How does a binder grip a surface where greasy side chains lie among charged ones? This largely helical site, on a response regulatory domain-containing protein from Notoacmeibacter, poses that problem: its methionines and isoleucines must be covered without stranding nearby acids and arginines away from water or polar partners.

Target: MNRCLVIDDAPVVRKVASRILSSEGMEVEVADSGSAALSIFSDMRPDIILLDDWLPDMRSVDFLQSLQSMTAGAMPMVFLMVVEVDPVPIMRAKRAGAEGWILKPFDRPLLMSAIEKNVEKAMRRRRRNAEKEEAAA

Starting nanobody: QVQLVESGGGLVQPGRSLRLSCAASGYTPSLFYAAWYRQAPGKQRELVASITLFGKLTYADSVKGRFTISRDNGKNTVYLQMNSLKPEDTAVYYCNVGYGLYWGQGTQVTVSS

Co-folded model of the target and the binder:
């Protein structure tokens, strides 16, 4: 079963994302803060994380760094949720391990399309990286 | 390490049906993307059918209406139901997971009188 953790302090975002993704057969957990999310991650180990750019208790980059440490670099797919496309914070998050971004607000078709597009890009990147590691070995 | 094990190939007469299965084993977080490709002798490997994370389906024009891709995430298994088989469907069929990341060994399908 595909597992998703939704991290956003806005209750409406958590509720809407959870309803949409659960109806698509995902197991969904929600968190309203970075620290709550890290606690859930240690038990749940989601395949996909939707991470709000603004967390009430830590920077999104700090969350990503903690996740890197907890997973020894074997990261789930993390997609940043943003209200506007600003290349500076998005690029900063990508350097810390985020694999893409999704624009808020979203409805069902927008969220589903954004996740599928981001997953494809992330999987193709991971394939390319694995090929490079095999060639270097 | 992920392994994909294909089954269900064989020799059948035109007009008959086969169902291919592809079981994923080892650690695989999910079947985010699954596809069937085929390769006939002397030809390039071509996409036959694919299914995305949320169930978006794509089929090659040559198989539309005859083939159906499906999956069971609980069993980490992908299927290809092949109806109304034609000699042109003769090929080695390969399972793919993760947009090219993992490939099966292939299973032979031969459609011949």
């Amino acid at each position: 079963m595909n597992r998703c953790l939704v991290i956003d302090d806005a209750p409406v975002v958590r509720k809407v994302a959870s309803r949409i993704l659960s109806s698509e057969g995902m197991e969904v957990e929600v968190a309203d803060s970075g620290s709550a999310a890290l606690s859930i991650f240690s038990d749940m180990r989601p395949d996909i994380i939707l991470l709000d750019d603004w967390l009430p208790d830590m920077r999104s980059v700090d969350f990503l760094q903690s996740l890197q440490s907890m997973t020894a670099g074997a990261m789930p797919m993390v997609f940043l949720m943003v209200v506007e496309v600003d290349p500076v914070p998005i690029m900063r998050a990508k350097r810390a391990g985020a694999e893409g971004w999704i624009l808020k607000p979203f409805d069902r078709p927008l969220l589903m399309s954004a996740i599928e597009k981001n997953v494809e890009k992330a999987m193709r990147r991971r394939r390319r990286n694995a090929e490079k590691e095999e060639a270097a070995a | 390490q992920v392994q994909l094990v294909e089954s269900g190939g064989g020799l059948v007469q035109p007009g008959r049906s086969l169902r291919l299965s592809c079981a994923a084993s080892g650690y695989t977080p999910s079947l985010f993307y699954a596809a069937w490709y085929r390769q006939a002798p002397g030809k390039q490997r071509e996409l036959v059918a694919s299914i995305t994370l949320f169930g978006k389906l794509t089929y090659a024009d040559s198989v539309k209406g005859r083939f159906t891709i499906s999956r069971d995430n609980g069993k980490n298994t992908v299927y290809l139901q092949m109806n109304s088989l034609k000699p042109e469907d003769t090929a080695v069929y390969y399972c793919n997971v993760g947009y090219g990341l993992y490939w099966g060994q292939g299973t032979q399908v031969t459609v011949s009188s």

Every structure and outcome here is predicted, not measured. Numbering runs sequentially along each chain.

Initially, the binder's Phe32 in CDR1 rests against target Asn2, Asp47, Ile48, Met77 and Val119. CDR2 sits around target Glu116, and CDR3 lies farther along that helix. Each candidate is built on the template, the best design so far, and compared with it.

What do Ser30→Gly and Gly98→Asn do to binding?

Result: Predicted binding improves, and this becomes the template. In CDR1, Ser30 hydrogen-bonds to target Asn2 and Asp47; afterwards, the backbones of binder Leu31 and Gly30 take over those bonds. In CDR3, Asn98 settles against target Met123, which glycine only grazes. Either substitution could supply the gain.

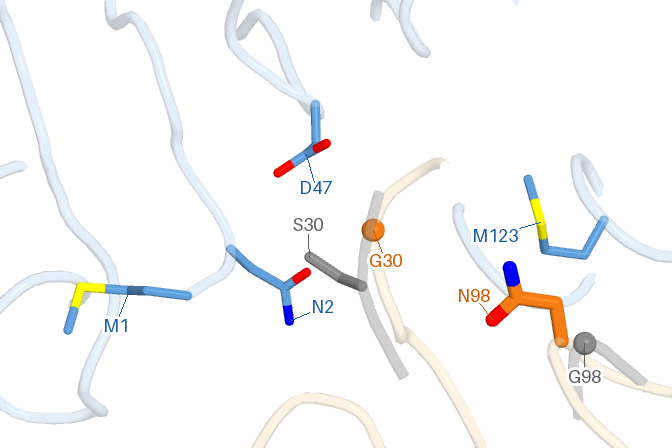
Ser30→Gly and Gly98→Asn near target Asn2, Asp47 and Met123, with old side chains gray, new ones orange and target residues blue. Here and below, any dashes link polar atoms that lie close in one sampled model; only those that persist from model to model count as bonds in the text.

Would Tyr99→Arg with Leu101→Lys make a stronger or a weaker candidate?

Result: Much weaker, by prediction. The template's CDR3 lays Tyr99 against target Glu120, Met123 and Arg124, and Leu101 against Arg127. The candidate has no reliable placement, but repulsion between its new positive charges and those arginines is plausible.

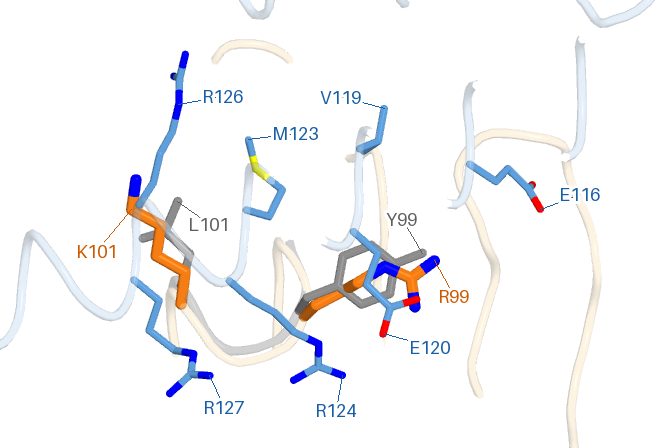
Tyr99→Arg and Leu101→Lys, overlaid on the template's pose, near target Glu120, Met123, Arg124 and Arg127.

Can Gly30→Asn with Asn98→Phe out-bind the template?

Result: No, it is predicted to fall far short. Asn30 still bonds to target Asp47, and Phe98 still meets Met123. However, binder Leu31 loses its bond to target Asn2, Phe32 leaves Met123, and Tyr99 leaves Arg124. The larger side chains may displace their neighbours.

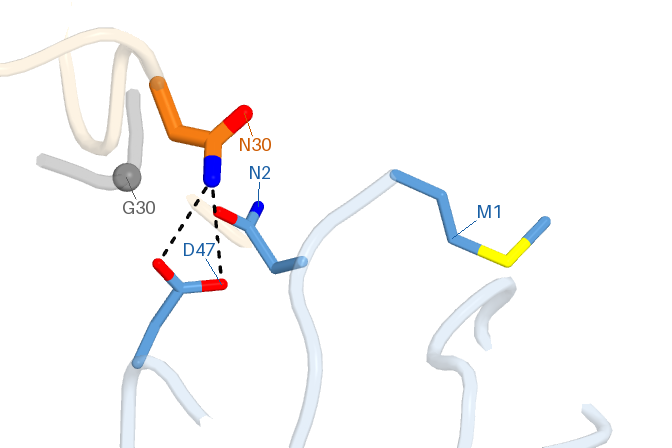
Gly30→Asn beside target Met1, Asn2 and Asp47.

With Gly30→Thr and Phe54→Lys, does the binder become less sticky?

Result: Yes, far less sticky in the model. The template's Phe54, in CDR2, nestles among target Leu21, Glu24, Met26, Met112, Ile115 and Glu116. No dependable pose emerges for the candidate. Burying lysine in that mostly oily pocket is probably costly despite the acids, and threonine may disturb Gly30's backbone bond.

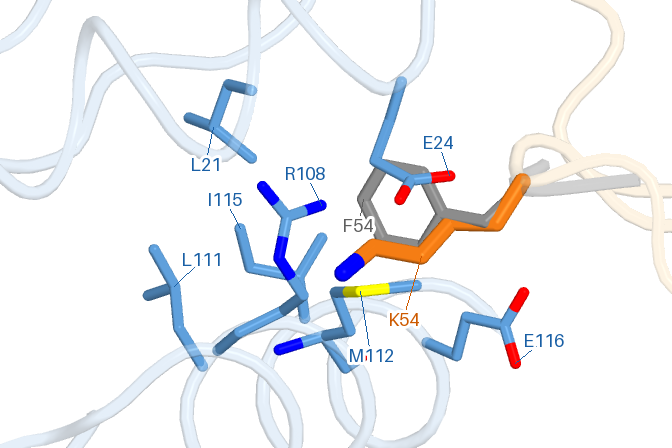
Phe54→Lys, overlaid on the template's pose, among target Leu21, Glu24, Met112 and Ile115.

How does binding respond to Thr52→Val and Phe54→Ile?

Result: Computed binding is severely impaired. Valine lacks the hydroxyl of CDR2's Thr52, and the hydrogen bond to target Glu116 disappears. Ile54 retains only target Met112 from the ring's pocket, suggesting that greasiness cannot replace shape and reach.

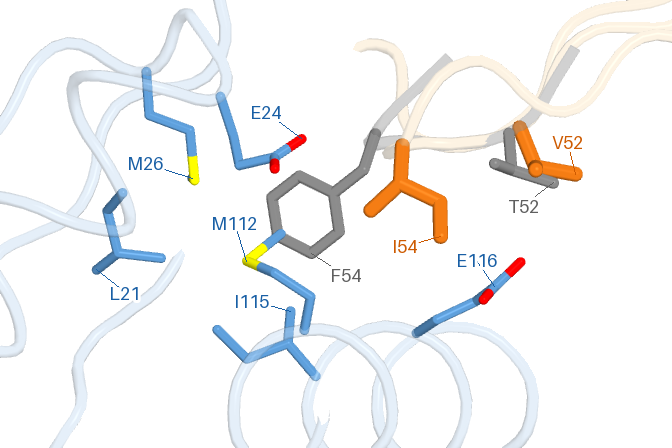
Phe54→Ile and Thr52→Val near target Leu21, Met112 and Glu116.

Is a candidate with Leu31→Tyr and Leu101→Tyr stronger or weaker?

Result: Stronger, the prediction suggests, and both substitutions enter the template. Tyr31 keeps the backbone bond to target Asn2. Where Leu101 meets only target Arg127, Tyr101 also covers Met123 and Arg126. An aromatic face suits methionine and arginine's flat charged group, so this wider contact is the likelier contributor.

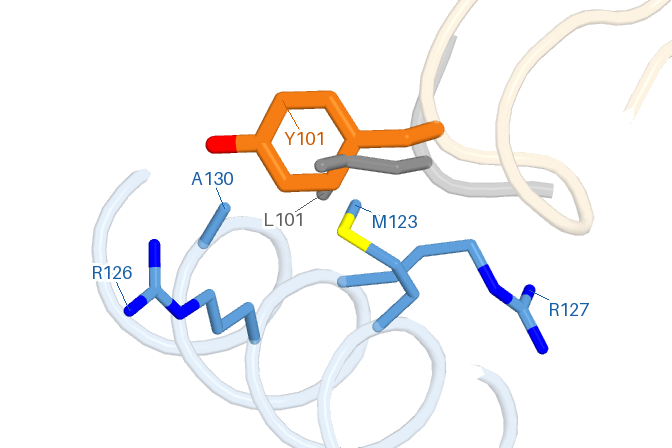
Leu101→Tyr beside target Met123, Arg126 and Arg127.

Can Gly55→Thr with Tyr101→Leu bind more tightly than this template?

Result: No, its predicted binding falls short. CDR2 position 55 merely brushes target Glu116 either way. Leu101 gives up target Met123 and Arg126, which supports the ring's value, although threonine may carry its own cost.

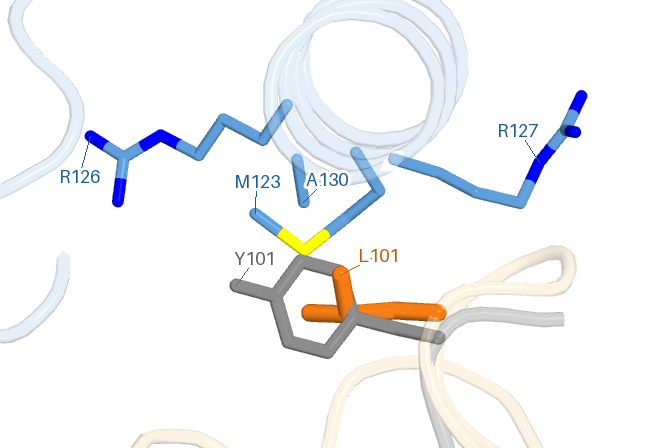
Tyr101→Leu beside target Met123, Arg126 and Arg127.

Do Gly100→Asn and Tyr101→Thr loosen the binder's hold?

Result: Yes, the modelled hold is looser. Like glycine, Asn100 in CDR3 hardly reaches the target. Thr101 only skims target Met123 and Arg127, and seems too short to span the helix surface as tyrosine does.

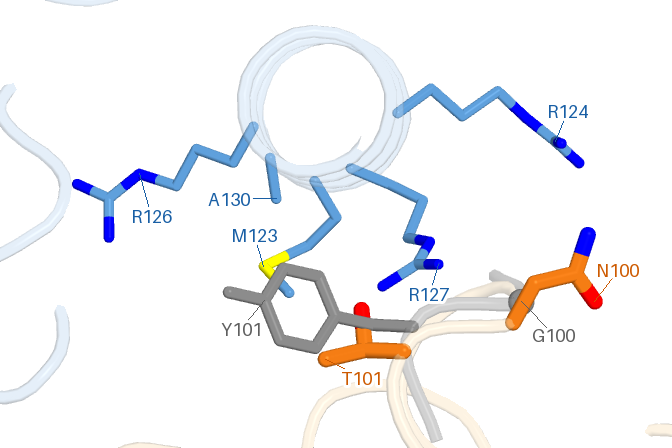
Tyr101→Thr and Gly100→Asn near target Met123, Arg124, Arg126 and Arg127.

What is the binding outcome of Pro29→His and Leu53→Phe?

Result: Predicted binding is impaired. His29 in CDR1 adds a hydrogen bond to target Asp47, and Phe53 in CDR2 reaches beyond Asn2 to target Met26, Ile48 and Ile115. Yet binder Phe54 loses target Leu21 and Met26, and the Asn2 bond shifts from binder Tyr31 to Gly30. The adjacent rings may compete for room.

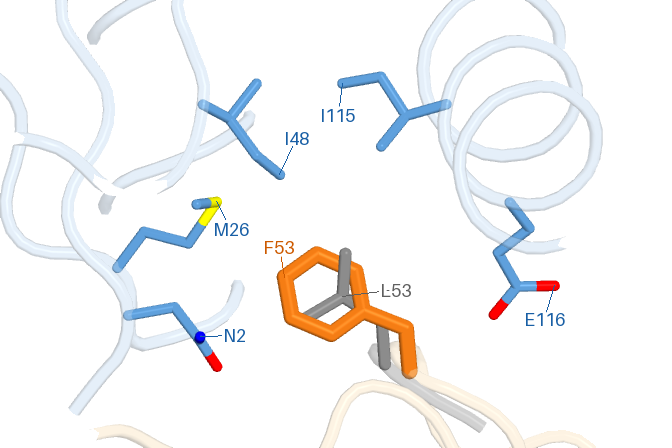
Leu53→Phe among target Asn2, Met26, Ile48 and Ile115.

Would Asn98→Arg with Tyr99→Phe strengthen or weaken binding?

Result: It is expected to weaken it greatly. Both original residues lean on target Met123, and the candidate cannot be placed with confidence. Arg98 brings positive charge toward an arginine-rich helix, while Phe99 lacks tyrosine's hydroxyl; either might matter.

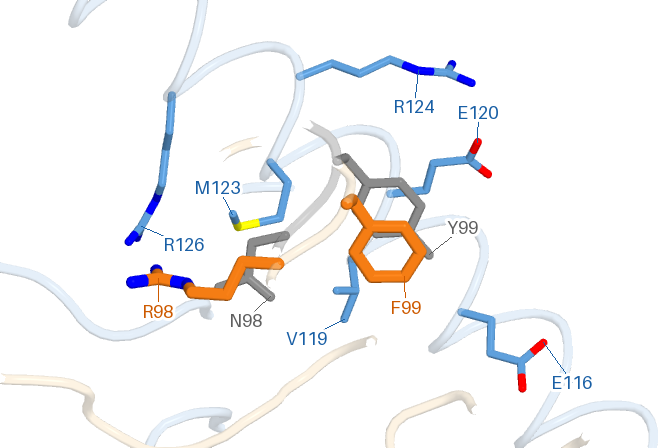
Tyr99→Phe and Asn98→Arg, overlaid on the template's pose, near target Glu120, Met123 and Arg124.

Can the candidate carrying Thr52→His and Phe54→Asn beat the template?

Result: No, its computed binding trails far behind. His52 preserves a hydrogen bond to target Glu116, and binder Tyr99 gains one. But small, polar Asn54 only grazes target Glu24 and Glu116. The added bond apparently cannot repay the loss of the buried ring.

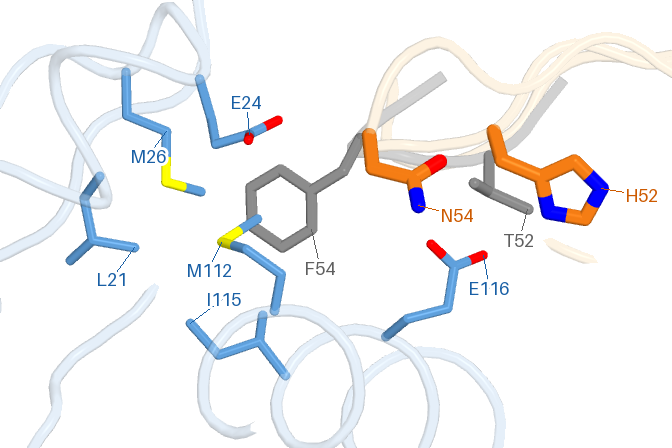
Phe54→Asn and Thr52→His near target Glu24, Met112 and Glu116.

With Leu53→Met and Tyr99→Ile, is the binder less sticky?

Result: Yes, much less so by prediction. Met53 adds contacts with target Met26, Ile48 and Val119, but Ile99 misses Arg124. Binder Tyr101 also loses target Met123, while Phe54 loses Leu21 and its backbone bond to Glu116. Exchanging a flat ring for a branched chain may unsettle the fit along the helix.

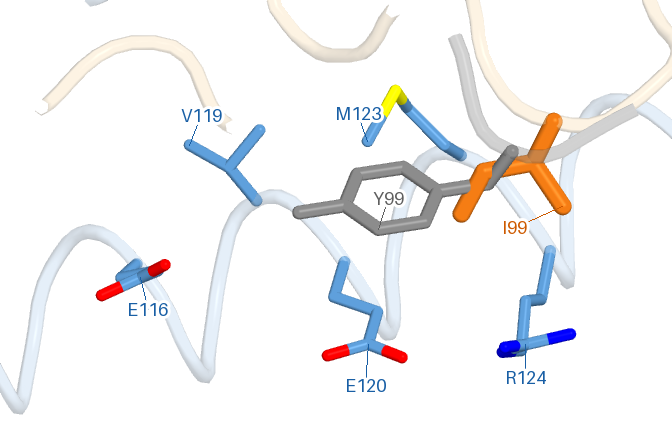
Tyr99→Ile beside target Glu120, Met123 and Arg124.

How do Leu53→Thr and Phe54→Leu affect binding?

Result: Modelled binding is sharply impaired. Without a trustworthy pose, contacts cannot explain why. Shrinking both side chains plausibly leaves too little bulk against target Asn2 and in the pocket that binder Phe54 fills.

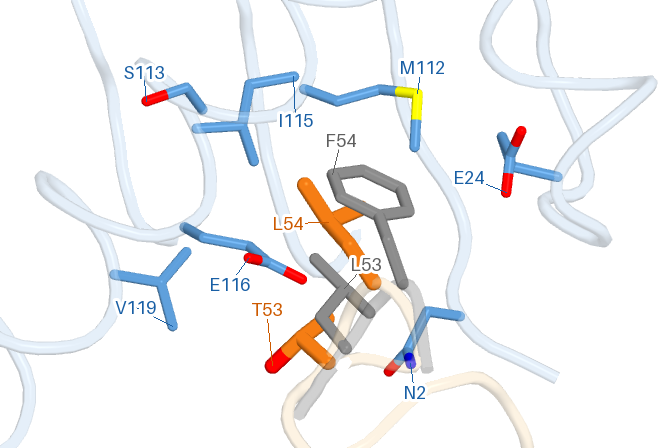
Phe54→Leu and Leu53→Thr, overlaid on the template's pose, near target Asn2, Met112 and Ile115.

Would Thr28→Ile with Leu53→Met give a stronger or a weaker binder?

Result: Stronger, according to the model, and this becomes the template. CDR1 position 28 makes no lasting target contact before or after. Met53 trades target Asn2 for Met26 and Ile115, apparently better partners for a flexible, nonpolar chain. Binder Thr52 gains packing against target Glu116, while Phe54 loses its backbone bond there but keeps its pocket. Neither substitution is tested alone, though Met53's presence here points to Ile99 as the earlier liability.

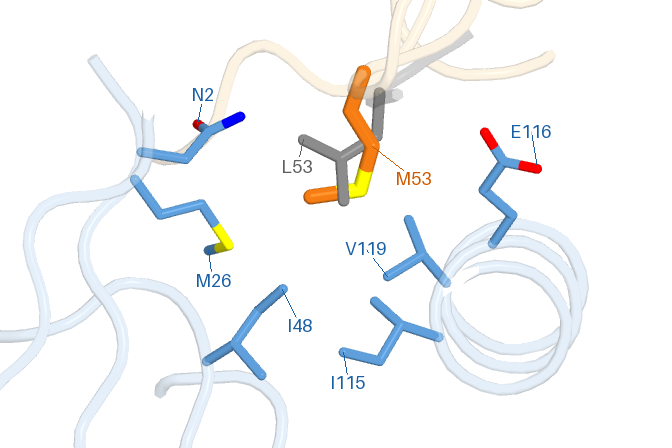
Leu53→Met among target Asn2, Met26, Ile48 and Ile115.

Can Tyr31→Phe with Tyr101→Arg out-bind the updated template?

Result: No, it is expected to fall short. Phe31 preserves the backbone bond to target Asn2. Arg101, however, only brushes target Met123 and Arg127, perhaps because like charges keep it off the surface that tyrosine covers.

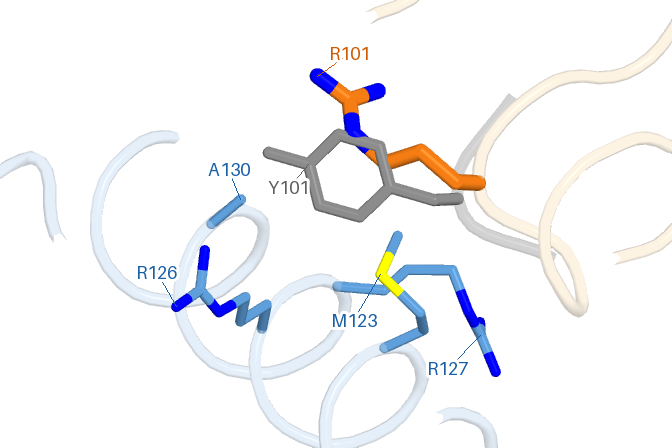
Tyr101→Arg beside target Met123, Arg126 and Arg127.

Do Thr52→Ser and Tyr101→Gly make the binder less sticky?

Result: Yes, less sticky in the prediction. Ser52 keeps the hydrogen bond to target Glu116 but loses the packing, and Gly101 has no side chain to cover target Met123, Arg126 and Arg127. A new contact between binder Met53 and target Val119 apparently does not compensate.

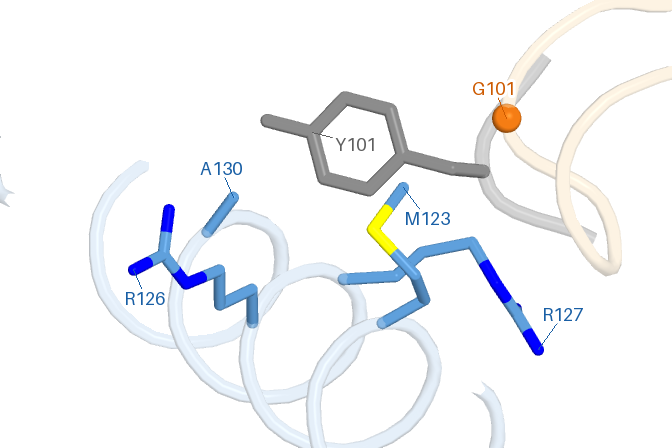
Tyr101→Gly beside target Met123, Arg126 and Arg127.

The best design carries Thr28→Ile, Ser30→Gly, Leu31→Tyr, Leu53→Met, Gly98→Asn and Leu101→Tyr. It has a confidently modelled interface and is predicted to bind far better than the starting nanobody.

Final design: QVQLVESGGGLVQPGRSLRLSCAASGYIPGYFYAAWYRQAPGKQRELVASITMFGKLTYADSVKGRFTISRDNGKNTVYLQMNSLKPEDTAVYYCNVNYGYYWGQGTQVTVSS

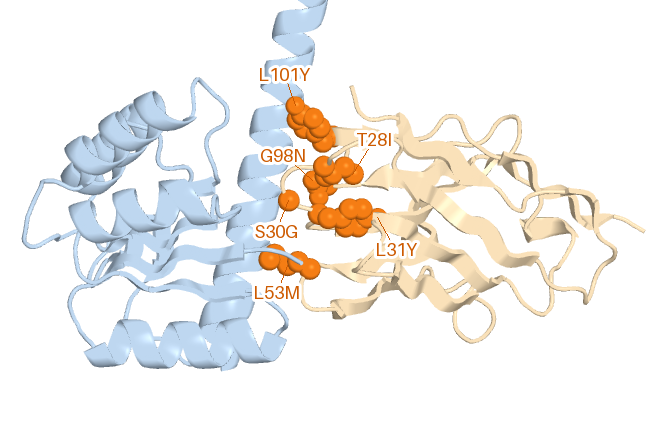
The final complex, with the target pale blue, the binder pale orange and side chains that differ from the start as orange spheres.

What, then, does this target want? In the binder's CDR1, the predictions favor backbone hydrogen bonds from Gly30 and residue 31 to target Asp47 and Asn2, with Phe32 covering target Ile48, Met77, Val119 and Met123. In CDR2, they favor Phe54 in the pocket around target Leu21, Met26, Met112 and Ile115, flexible Met53 beside it, and Thr52 bonding to target Glu116. In CDR3, they favor compact, neutral Asn98 on target Met123, with Tyr99 and Tyr101 spread along the target helix from Val119 to Arg127.

Because the substitutions come in pairs, individual preferences remain inferences. Still, the predictions argue against positive charges in CDR3, larger side chains at binder positions 30 and 98, a competing ring at 53, and removal of the rings at 54, 99 or 101. They favor new contacts that leave the existing aromatic packing in place.